A glutamine on one strand of the target was held by two loops of the starting antibody at once, with hydrogen bonds from both CDR-H1 and CDR-H3. The target was a HicA family addiction module toxin from the Patescibacteria group, or possibly one domain of it, and the binder was an antibody Fv.

Target sequence: MPTSTPKKLLKFLEKREFYISRQSESHMILHHKTDRTKRITLPMHNKDLKPKTLNSILKQAGLSRKEFFKQK

Starting design: VH: EVQLVESGGGLVQPGGSLRLSCAASGFTFSTYNMNWVRQAPGKGLEWVSWIDAKFGITYYADSVKGRFTISRDNAKNSLSLQMNSLRDEDTAVYYCARLSIGDTPLHMDVWGQGTTVTVSS VL: DIQMTQSPSSVSASVGDRVTITCRASQGDSEYLAWYQQKPGKAPKFLIYAASNLASGVPSRFSGSGSGTDFTLTISSLQPEDFATYYCLQEPYTTYTFGGGTKVEIK

This is the structural model for those sequences.
């Protein structure tokens, strides 16, 4: 039910060893610095993510909702 | 054609300030991340800063953090670098450079011809 | 962050020679290494991405290779227009680090 924006999620992912490796007009591709199996496609817009999208991205990153929302 | 043109370089005393500008044309500026890269006389390239296109998130080399501020004005197709507390080691040609879009890793695919900053007593 | 060491710092060679330039990263992932060419008085030009992939329009005499922390740029048969300084760049992090450069002089 709670969600967030792509910008906030990007900042969180960067703190968790992800970096921007590629970009299109509509999406960023992030990779993990040491785990090549972790690849994230992040939408580039300023609106709230759908909750399912946020959950899917966090799952792909191997990160929890608790970690994300604790940091704010 | 894609062009980047830097301006605003000049002679300034240590401790002074200067604002560089980069005018972009021939592409959709608002979709591209932008860099400043500098080159001291007779020296190699040094990355300075970049700003992302959508979120305005900024990144800086340690050597300039707290002194330089990168910004952009997408309505004017311009990139700026506000340089404060200038030091002798900031003397360089300053280039603006565009980060690529596509399925290749990010790289600096278009460069301006540079503007010269000289910090001297 | 990452330190990049290029060698040699300069090389003098004749047209037609094979020239090899090396770049060593202090740590990190080899797959995001890029090479740039800079001619005197000009801005740098993008040459190679991901250690071995030539940018569009780059002559086939240029090649890149490497893995881990060690990378090479090779010019198989040096041409007069290849007189330039070459820089490696480690790309995969949010900040960028160039190598110190290798000046190739035509003799």
């Amino acid at each position: 039910m709670p969600t967030s924006t792509p910008k906030k999620l990007l900042k969180f992912l960067e703190k968790r060893e992800f970096y921007i490796s590629r970009q299109s007009e509509s999406h960023m591709i992030l990779h993990h610095k040491t785990d090549r199996t972790k690849r994230i496609t992040l939408p580039m817009h300023n609106k709230d993510l759908k909750p399912k999208t946020l959950n899917s991205i966090l799952k792909q990153a191997g990160l929890s909702r608790k970690e994300f929302f604790k940091q704010k | 054609e894609v062009q980047l043109v830097e301006s605003g370089g000049g002679l300034v005393q240590p401790g002074g300030s200067l604002r560089l500008s980069c005018a972009a044309s021939g592409f959709t500026f608002s979709t591209y991340n932008m860099n400043w890269v500098r080159q001291a006389p007779g020296k190699g390239l040094e990355w300075v800063s970049w700003i992302d296109a959508k979120f305005g998130i900024t990144y800086y080399a340690d050597s300039v953090k707290g002194r330089f501020t990168i910004s952009r004005d997408n309505a004017k197709n311009s990139l700026s670098l506000q340089m404060n507390s200038l030091r002798d080691e900031d003397t360089a040609v300053y280039y603006c450079a565009r980060l690529s879009i596509g399925d290749t890793p990010l790289h600096m695919d278009v460069w301006g011809q540079g503007t010269t900053v000289t910090v001297s007593s | 962050d990452i330190q990049m060491t290029q060698s040699p710092s300069s090389v003098s060679a004749s047209v037609g020679d094979r020239v090899t330039i090396t770049c060593r990263a202090s740590q990190g992932d080899s797959e995001y290494l890029a090479w740039y060419q800079q001619k005197p008085g000009k801005a740098p030009k993008f040459l190679i991405y991901a250690a071995s992939n030539l940018a569009s329009g780059v002559p086939s005499r240029f090649s890149g290779s490497g893995s881990g922390t060690d990378f090479t740029l090779t010019i198989s048969s040096l041409q007069p227009e290849d007189f330039a300084t070459y820089y490696c760049l480690q790309e995969p992090y949010t900040t960028y680090t160039f190598g110190g450069g290798t000046k190739v002089e035509i003799k």

Every structure and outcome here was computed, and none was measured in an assay. Numbering is sequential along each chain. Antibody residues are marked heavy or light, and unmarked residues belong to the target.

## Light E91K

Light Glu91, in CDR-L3, had no consistent contact with the target. Changing it to lysine gave a better predicted binder than the start, and this mutant became the current lead. The lysine hydrogen-bonded to the Ile20 backbone, while CDR-H3 lost contacts with Ser21 and Ser24. Lysine can donate a hydrogen bond to a backbone carbonyl, as glutamate cannot, which may explain the gain.

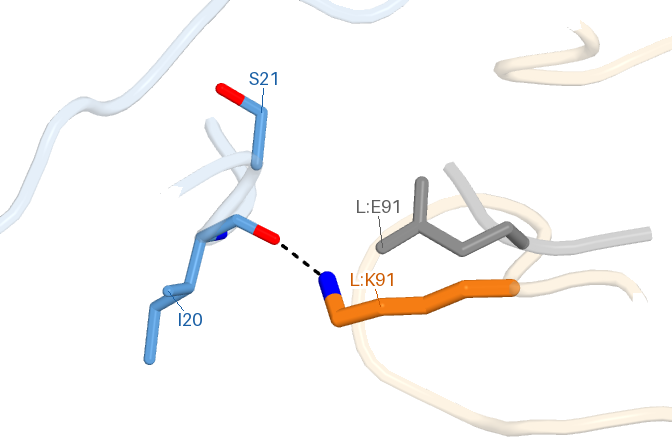
Light E91K near Ile20 and Ser21, with the old side chain gray, the new one orange and target residues blue. Here and below, any dashes link polar atoms that lie close in one sampled model; a bond that most other predictions lack is treated as absent in the text.

## Heavy F55E

Glutamate replaced heavy Phe55, which lay against Pro6, Lys7, Leu10, Met28 and Met44 and hydrogen-bonded through its backbone to Lys7. The mutant was a poorer predicted binder and was dropped. Of those partners the glutamate kept only Met44, turning to bond with the His45 and Asn46 backbones. A charged group probably could not make up for the lost nonpolar packing.

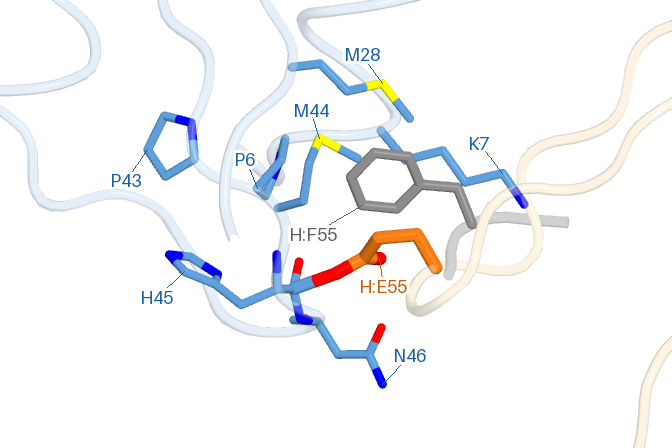
Heavy F55E among Pro6, Lys7, Met28, Met44, His45 and Asn46.

## Heavy L106N and light Y93R

Heavy Leu106 grazed Ile20 through Gln23, and light Tyr93 rested on Tyr19 and Lys33. Changing them to asparagine and arginine made a poorer predicted binder, so neither was kept. The asparagine touched Arg22 and bonded to the Gln23 backbone. The arginine retained both of the tyrosine's partners but put a positive charge near Lys33. Repulsion was plausible, although either change could have been responsible.

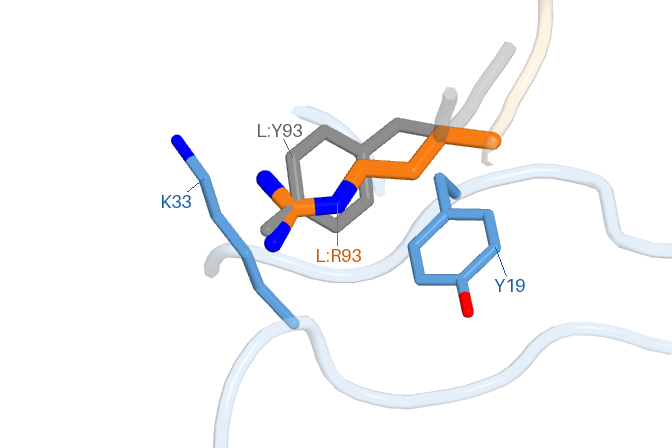
Light Y93R beside Tyr19 and Lys33.

## Heavy W50R

Heavy Trp50, in CDR-H2, leaned on Ile20. With arginine there, the mutant was a far poorer predicted binder, and the current lead stood. The arginine found no lasting partner on the target. Losing a broad hydrophobic surface against Ile20 was a likely cost, and the ring may also have supported neighboring antibody loops.

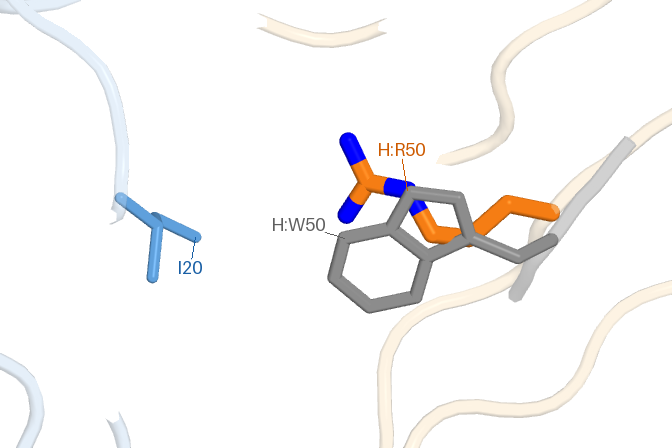
Heavy W50R next to Ile20.

## Heavy N33S and I101L

Heavy Asn33 hydrogen-bonded to Gln23, while heavy Ile101 only brushed Glu25. Serine and leucine in their places produced a better predicted binder, which became the current lead. The serine preserved the Gln23 bond, and the leucine settled against Gln23 and Ser24. A closer fit around Gln23 may have helped, but neither change was tested alone. Light Glu31 also gained a salt bridge to Arg22, though that had appeared in the two preceding mutants too.

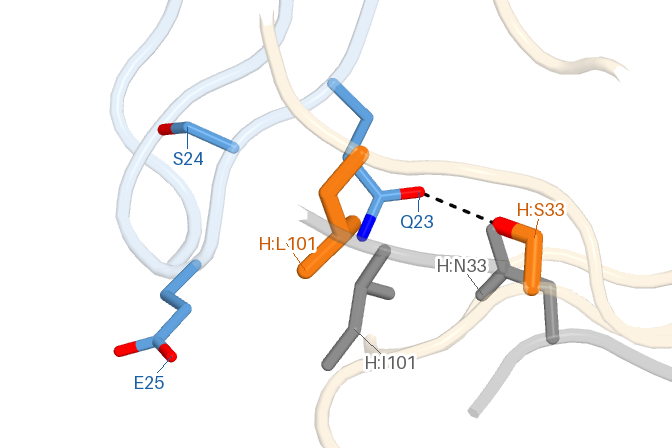
Heavy N33S and I101L around Gln23, Ser24 and Glu25.

## Heavy T31H

Histidine replaced heavy Thr31, which touched Glu25 and bonded through its backbone to Gln23. Predicted binding was about the same, and threonine stayed. Both contacts survived, and light Tyr32 gained a bond to the Ser21 backbone. The tolerance was perhaps because the Gln23 bond needed no particular side chain.

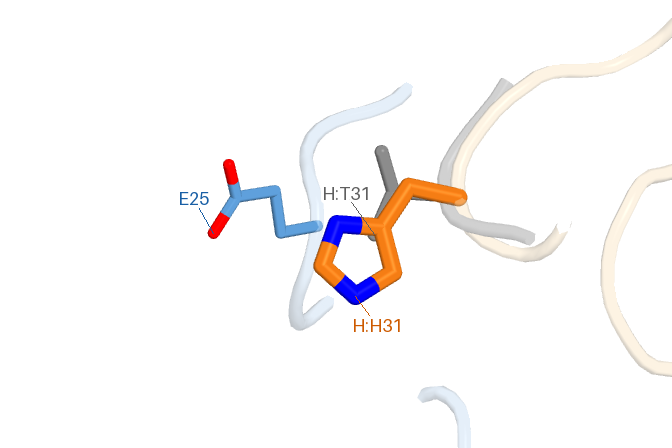
Heavy T31H beside Glu25.

## Heavy Y59M

Heavy Tyr59 both lay against Glu14 and hydrogen-bonded to it. The methionine mutant was set aside as a poorer predicted binder. Methionine made no stable contact, suggesting that the ring's packing, the hydroxyl's bond to the carboxylate, or both had been useful.

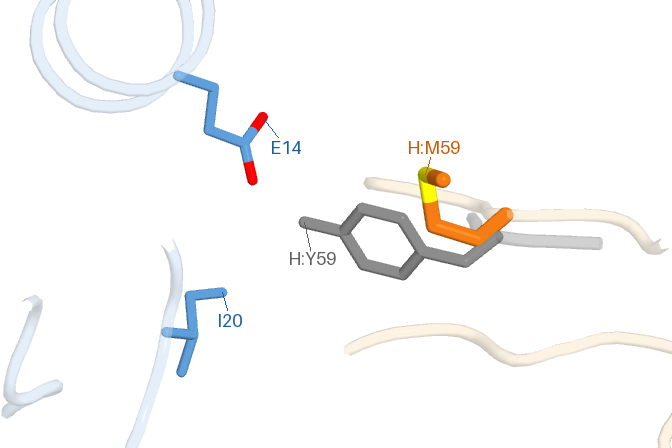
Heavy Y59M with Glu14 and Ile20.

## Heavy F55H

Histidine took the place of heavy Phe55 on the patch formed by Pro6, Lys7, Leu10, Met28 and Met44. The result was a poorer predicted binder, leaving the current lead in place. Histidine kept all these partners except Leu10 and added hydrogen bonds to Asn46 and the Pro43 and Met44 backbones. The patch seemed to value a nonpolar side chain above extra hydrogen bonds.

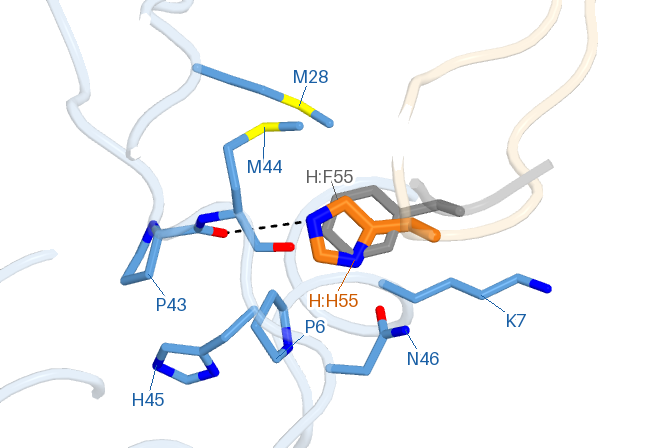
Heavy F55H among Pro6, Lys7, Met28 and Pro43 through Asn46.

## Heavy K54Y

Heavy Lys54 rested against Met44. Tyrosine there made a poorer predicted binder and was not retained. It kept Met44, reached His45 and bonded to the Asn46 backbone, while heavy Leu101 lost Ser24. These contacts did not clearly explain the decline; lysine's charge or flexibility may have mattered.

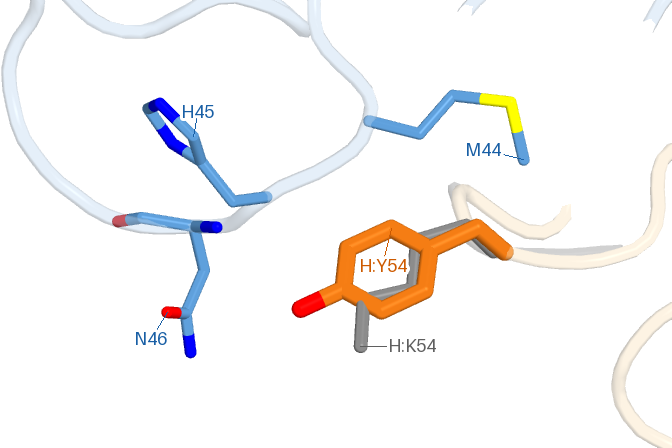
Heavy K54Y beside Met44, His45 and Asn46.

## Heavy F55Q and light Y32M

This mutant changed heavy Phe55, on its patch around Pro6 and Met28, to glutamine, and light Tyr32, against Tyr19 and Ser21, to methionine. It was a far poorer predicted binder and was discarded. The glutamine left Pro6, Lys7, Leu10 and Met28, bonding instead to the Pro43 and His45 backbones. The methionine scarcely reached Ser21. Losing packing in two places probably hurt, though the share of each change was unknown.

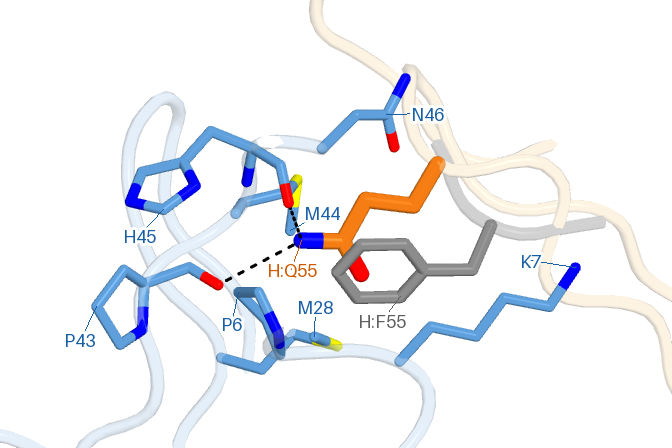
Heavy F55Q with Pro6, Lys7, Met28 and Pro43 through Asn46.

## Heavy F55L

Leucine was substituted for heavy Phe55, which still contacted Pro6, Lys7, Leu10, Met28 and Met44. This was a comparable predicted binder, and the current lead kept phenylalanine. Leucine held the same partners, apart from trading Leu10 for His45, and heavy Lys54 gained bonds to Glu25 and Asn46. Set beside the polar replacements, this suggested that hydrophobicity mattered more than aromaticity.

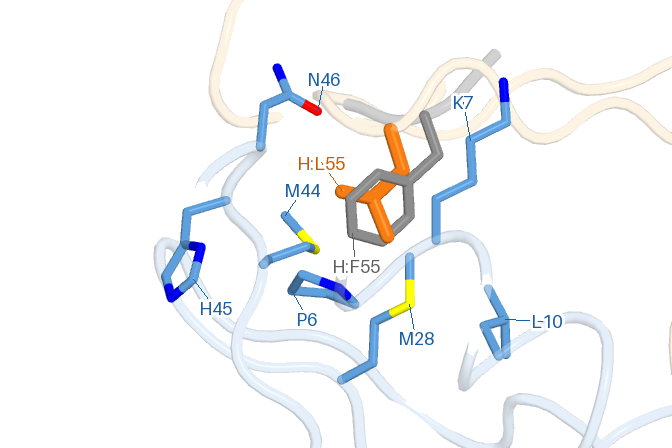
Heavy F55L among Pro6, Lys7, Leu10, Met28, Met44 and His45.

## Light T94R

Light Thr94 made only glancing contact with Glu14 and Tyr19. Arginine left predicted binding essentially unchanged and was not carried forward. It bonded to the Glu14 and Phe18 backbones, but CDR-H2 lost contacts with Pro6 and Met28 and a bond to Lys7. The gains and losses may have cancelled.

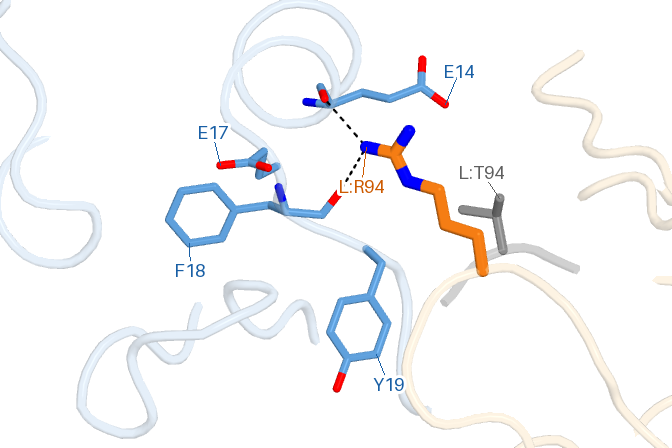
Light T94R near Glu14, Glu17, Phe18 and Tyr19.

## Heavy D52L

Heavy Asp52 sat against Met28. The leucine mutant was a better predicted binder and took over as the current lead. Leucine nestled against Ile20 and Met44, while heavy Phe55 gained His45 and lost Leu10. These nonpolar surroundings probably suited a hydrocarbon better than a carboxylate, which is costly to remove from water.

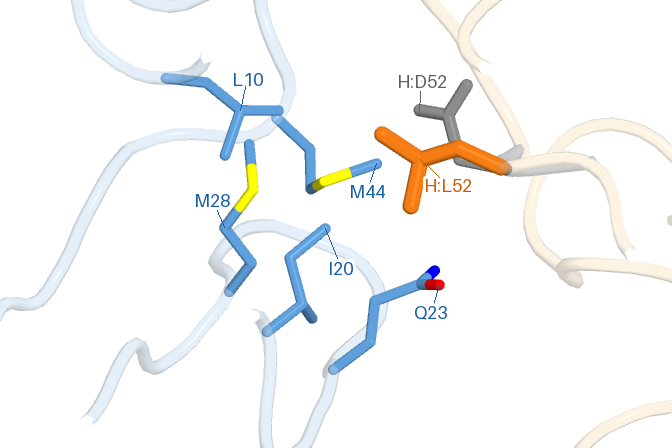
Heavy D52L among Leu10, Ile20, Gln23, Met28 and Met44.

## Heavy D103Q and light E31Y

Heavy Asp103 skimmed Arg22, and light Glu31 formed salt bridges with Arg22 and Arg36. With glutamine and tyrosine respectively, the mutant was a similar predicted binder, and neither change was adopted. The glutamine remained marginal, and the tyrosine hydrogen-bonded to Arg22. The two salt bridges thus appeared replaceable, at least in this pairing.

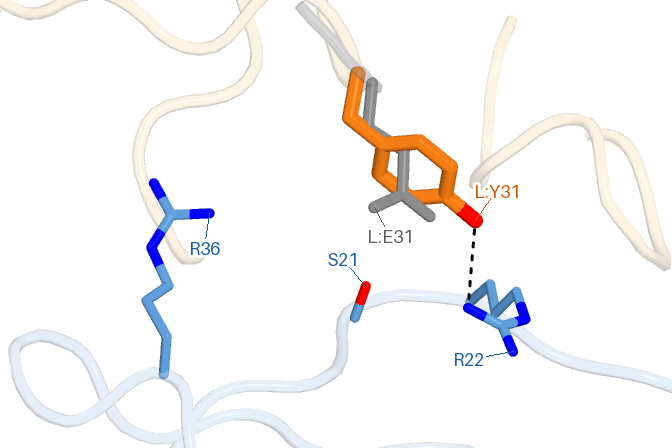
Light E31Y with Ser21, Arg22 and Arg36.

## Heavy A53P and K54G

Heavy Ala53 lightly touched Gln23 and Met44, and heavy Lys54 lay on Met44. Proline and glycine in their places gave a poorer predicted binder, so the current lead remained. The proline pressed closer to Gln23 and Met44, but the glycine had no regular contact, heavy Leu52 lost Met44 and heavy Phe55 lost Pro6. Both substitutions alter backbone preferences, so either may have reshaped CDR-H2.

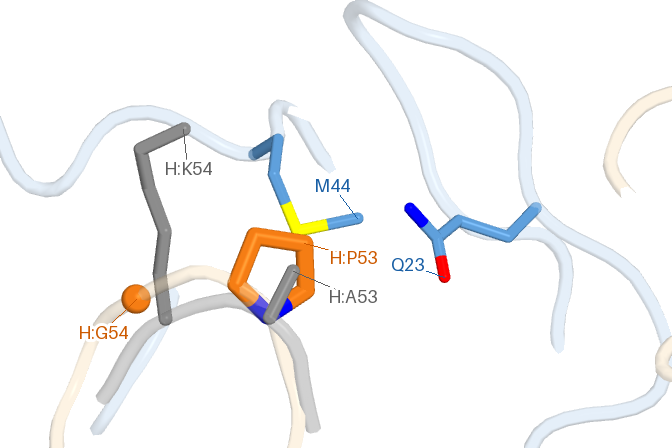
Heavy A53P and K54G beside Gln23 and Met44.

## The final design

The best design carried light E91K with heavy N33S, D52L and I101L. It was a far better predicted binder than the start, and its interface was modelled with confidence.

Final sequence: VH: EVQLVESGGGLVQPGGSLRLSCAASGFTFSTYSMNWVRQAPGKGLEWVSWILAKFGITYYADSVKGRFTISRDNAKNSLSLQMNSLRDEDTAVYYCARLSLGDTPLHMDVWGQGTTVTVSS VL: DIQMTQSPSSVSASVGDRVTITCRASQGDSEYLAWYQQKPGKAPKFLIYAASNLASGVPSRFSGSGSGTDFTLTISSLQPEDFATYYCLQKPYTTYTFGGGTKVEIK

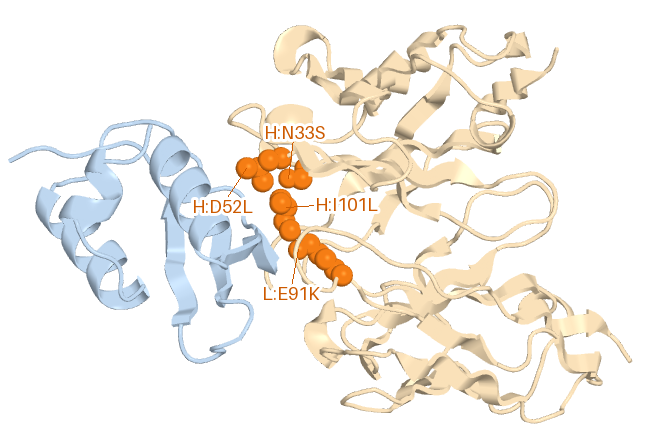
The final complex, with the target pale blue, the antibody pale orange and side chains that differ from the start as orange spheres.

## What this target wants

The predictions favored hydrophobic CDR-H2 side chains over Pro6, Ile20, Met28 and Met44: tryptophan at heavy 50, leucine at heavy 52, and phenylalanine or leucine at heavy 55. Around that core they favored hydrogen bond donors, with light Lys91 reaching the Ile20 backbone and heavy Tyr59 reaching Glu14. Heavy Ser33 and heavy Leu101 were preferred as a pair around Gln23. Heavy 31, light 94, and heavy 103 together with light 31 accepted the changes tried without benefit.

The predictions argued against polar or charged residues at heavy 55, even ones that added hydrogen bonds, and against arginine at heavy 50, tyrosine at heavy 54 and methionine at heavy 59. Less certainly, because the changes came in pairs, they discouraged asparagine at heavy 106, a positive charge beside Lys33, loss of light Tyr32, and proline with glycine at heavy 53 and 54.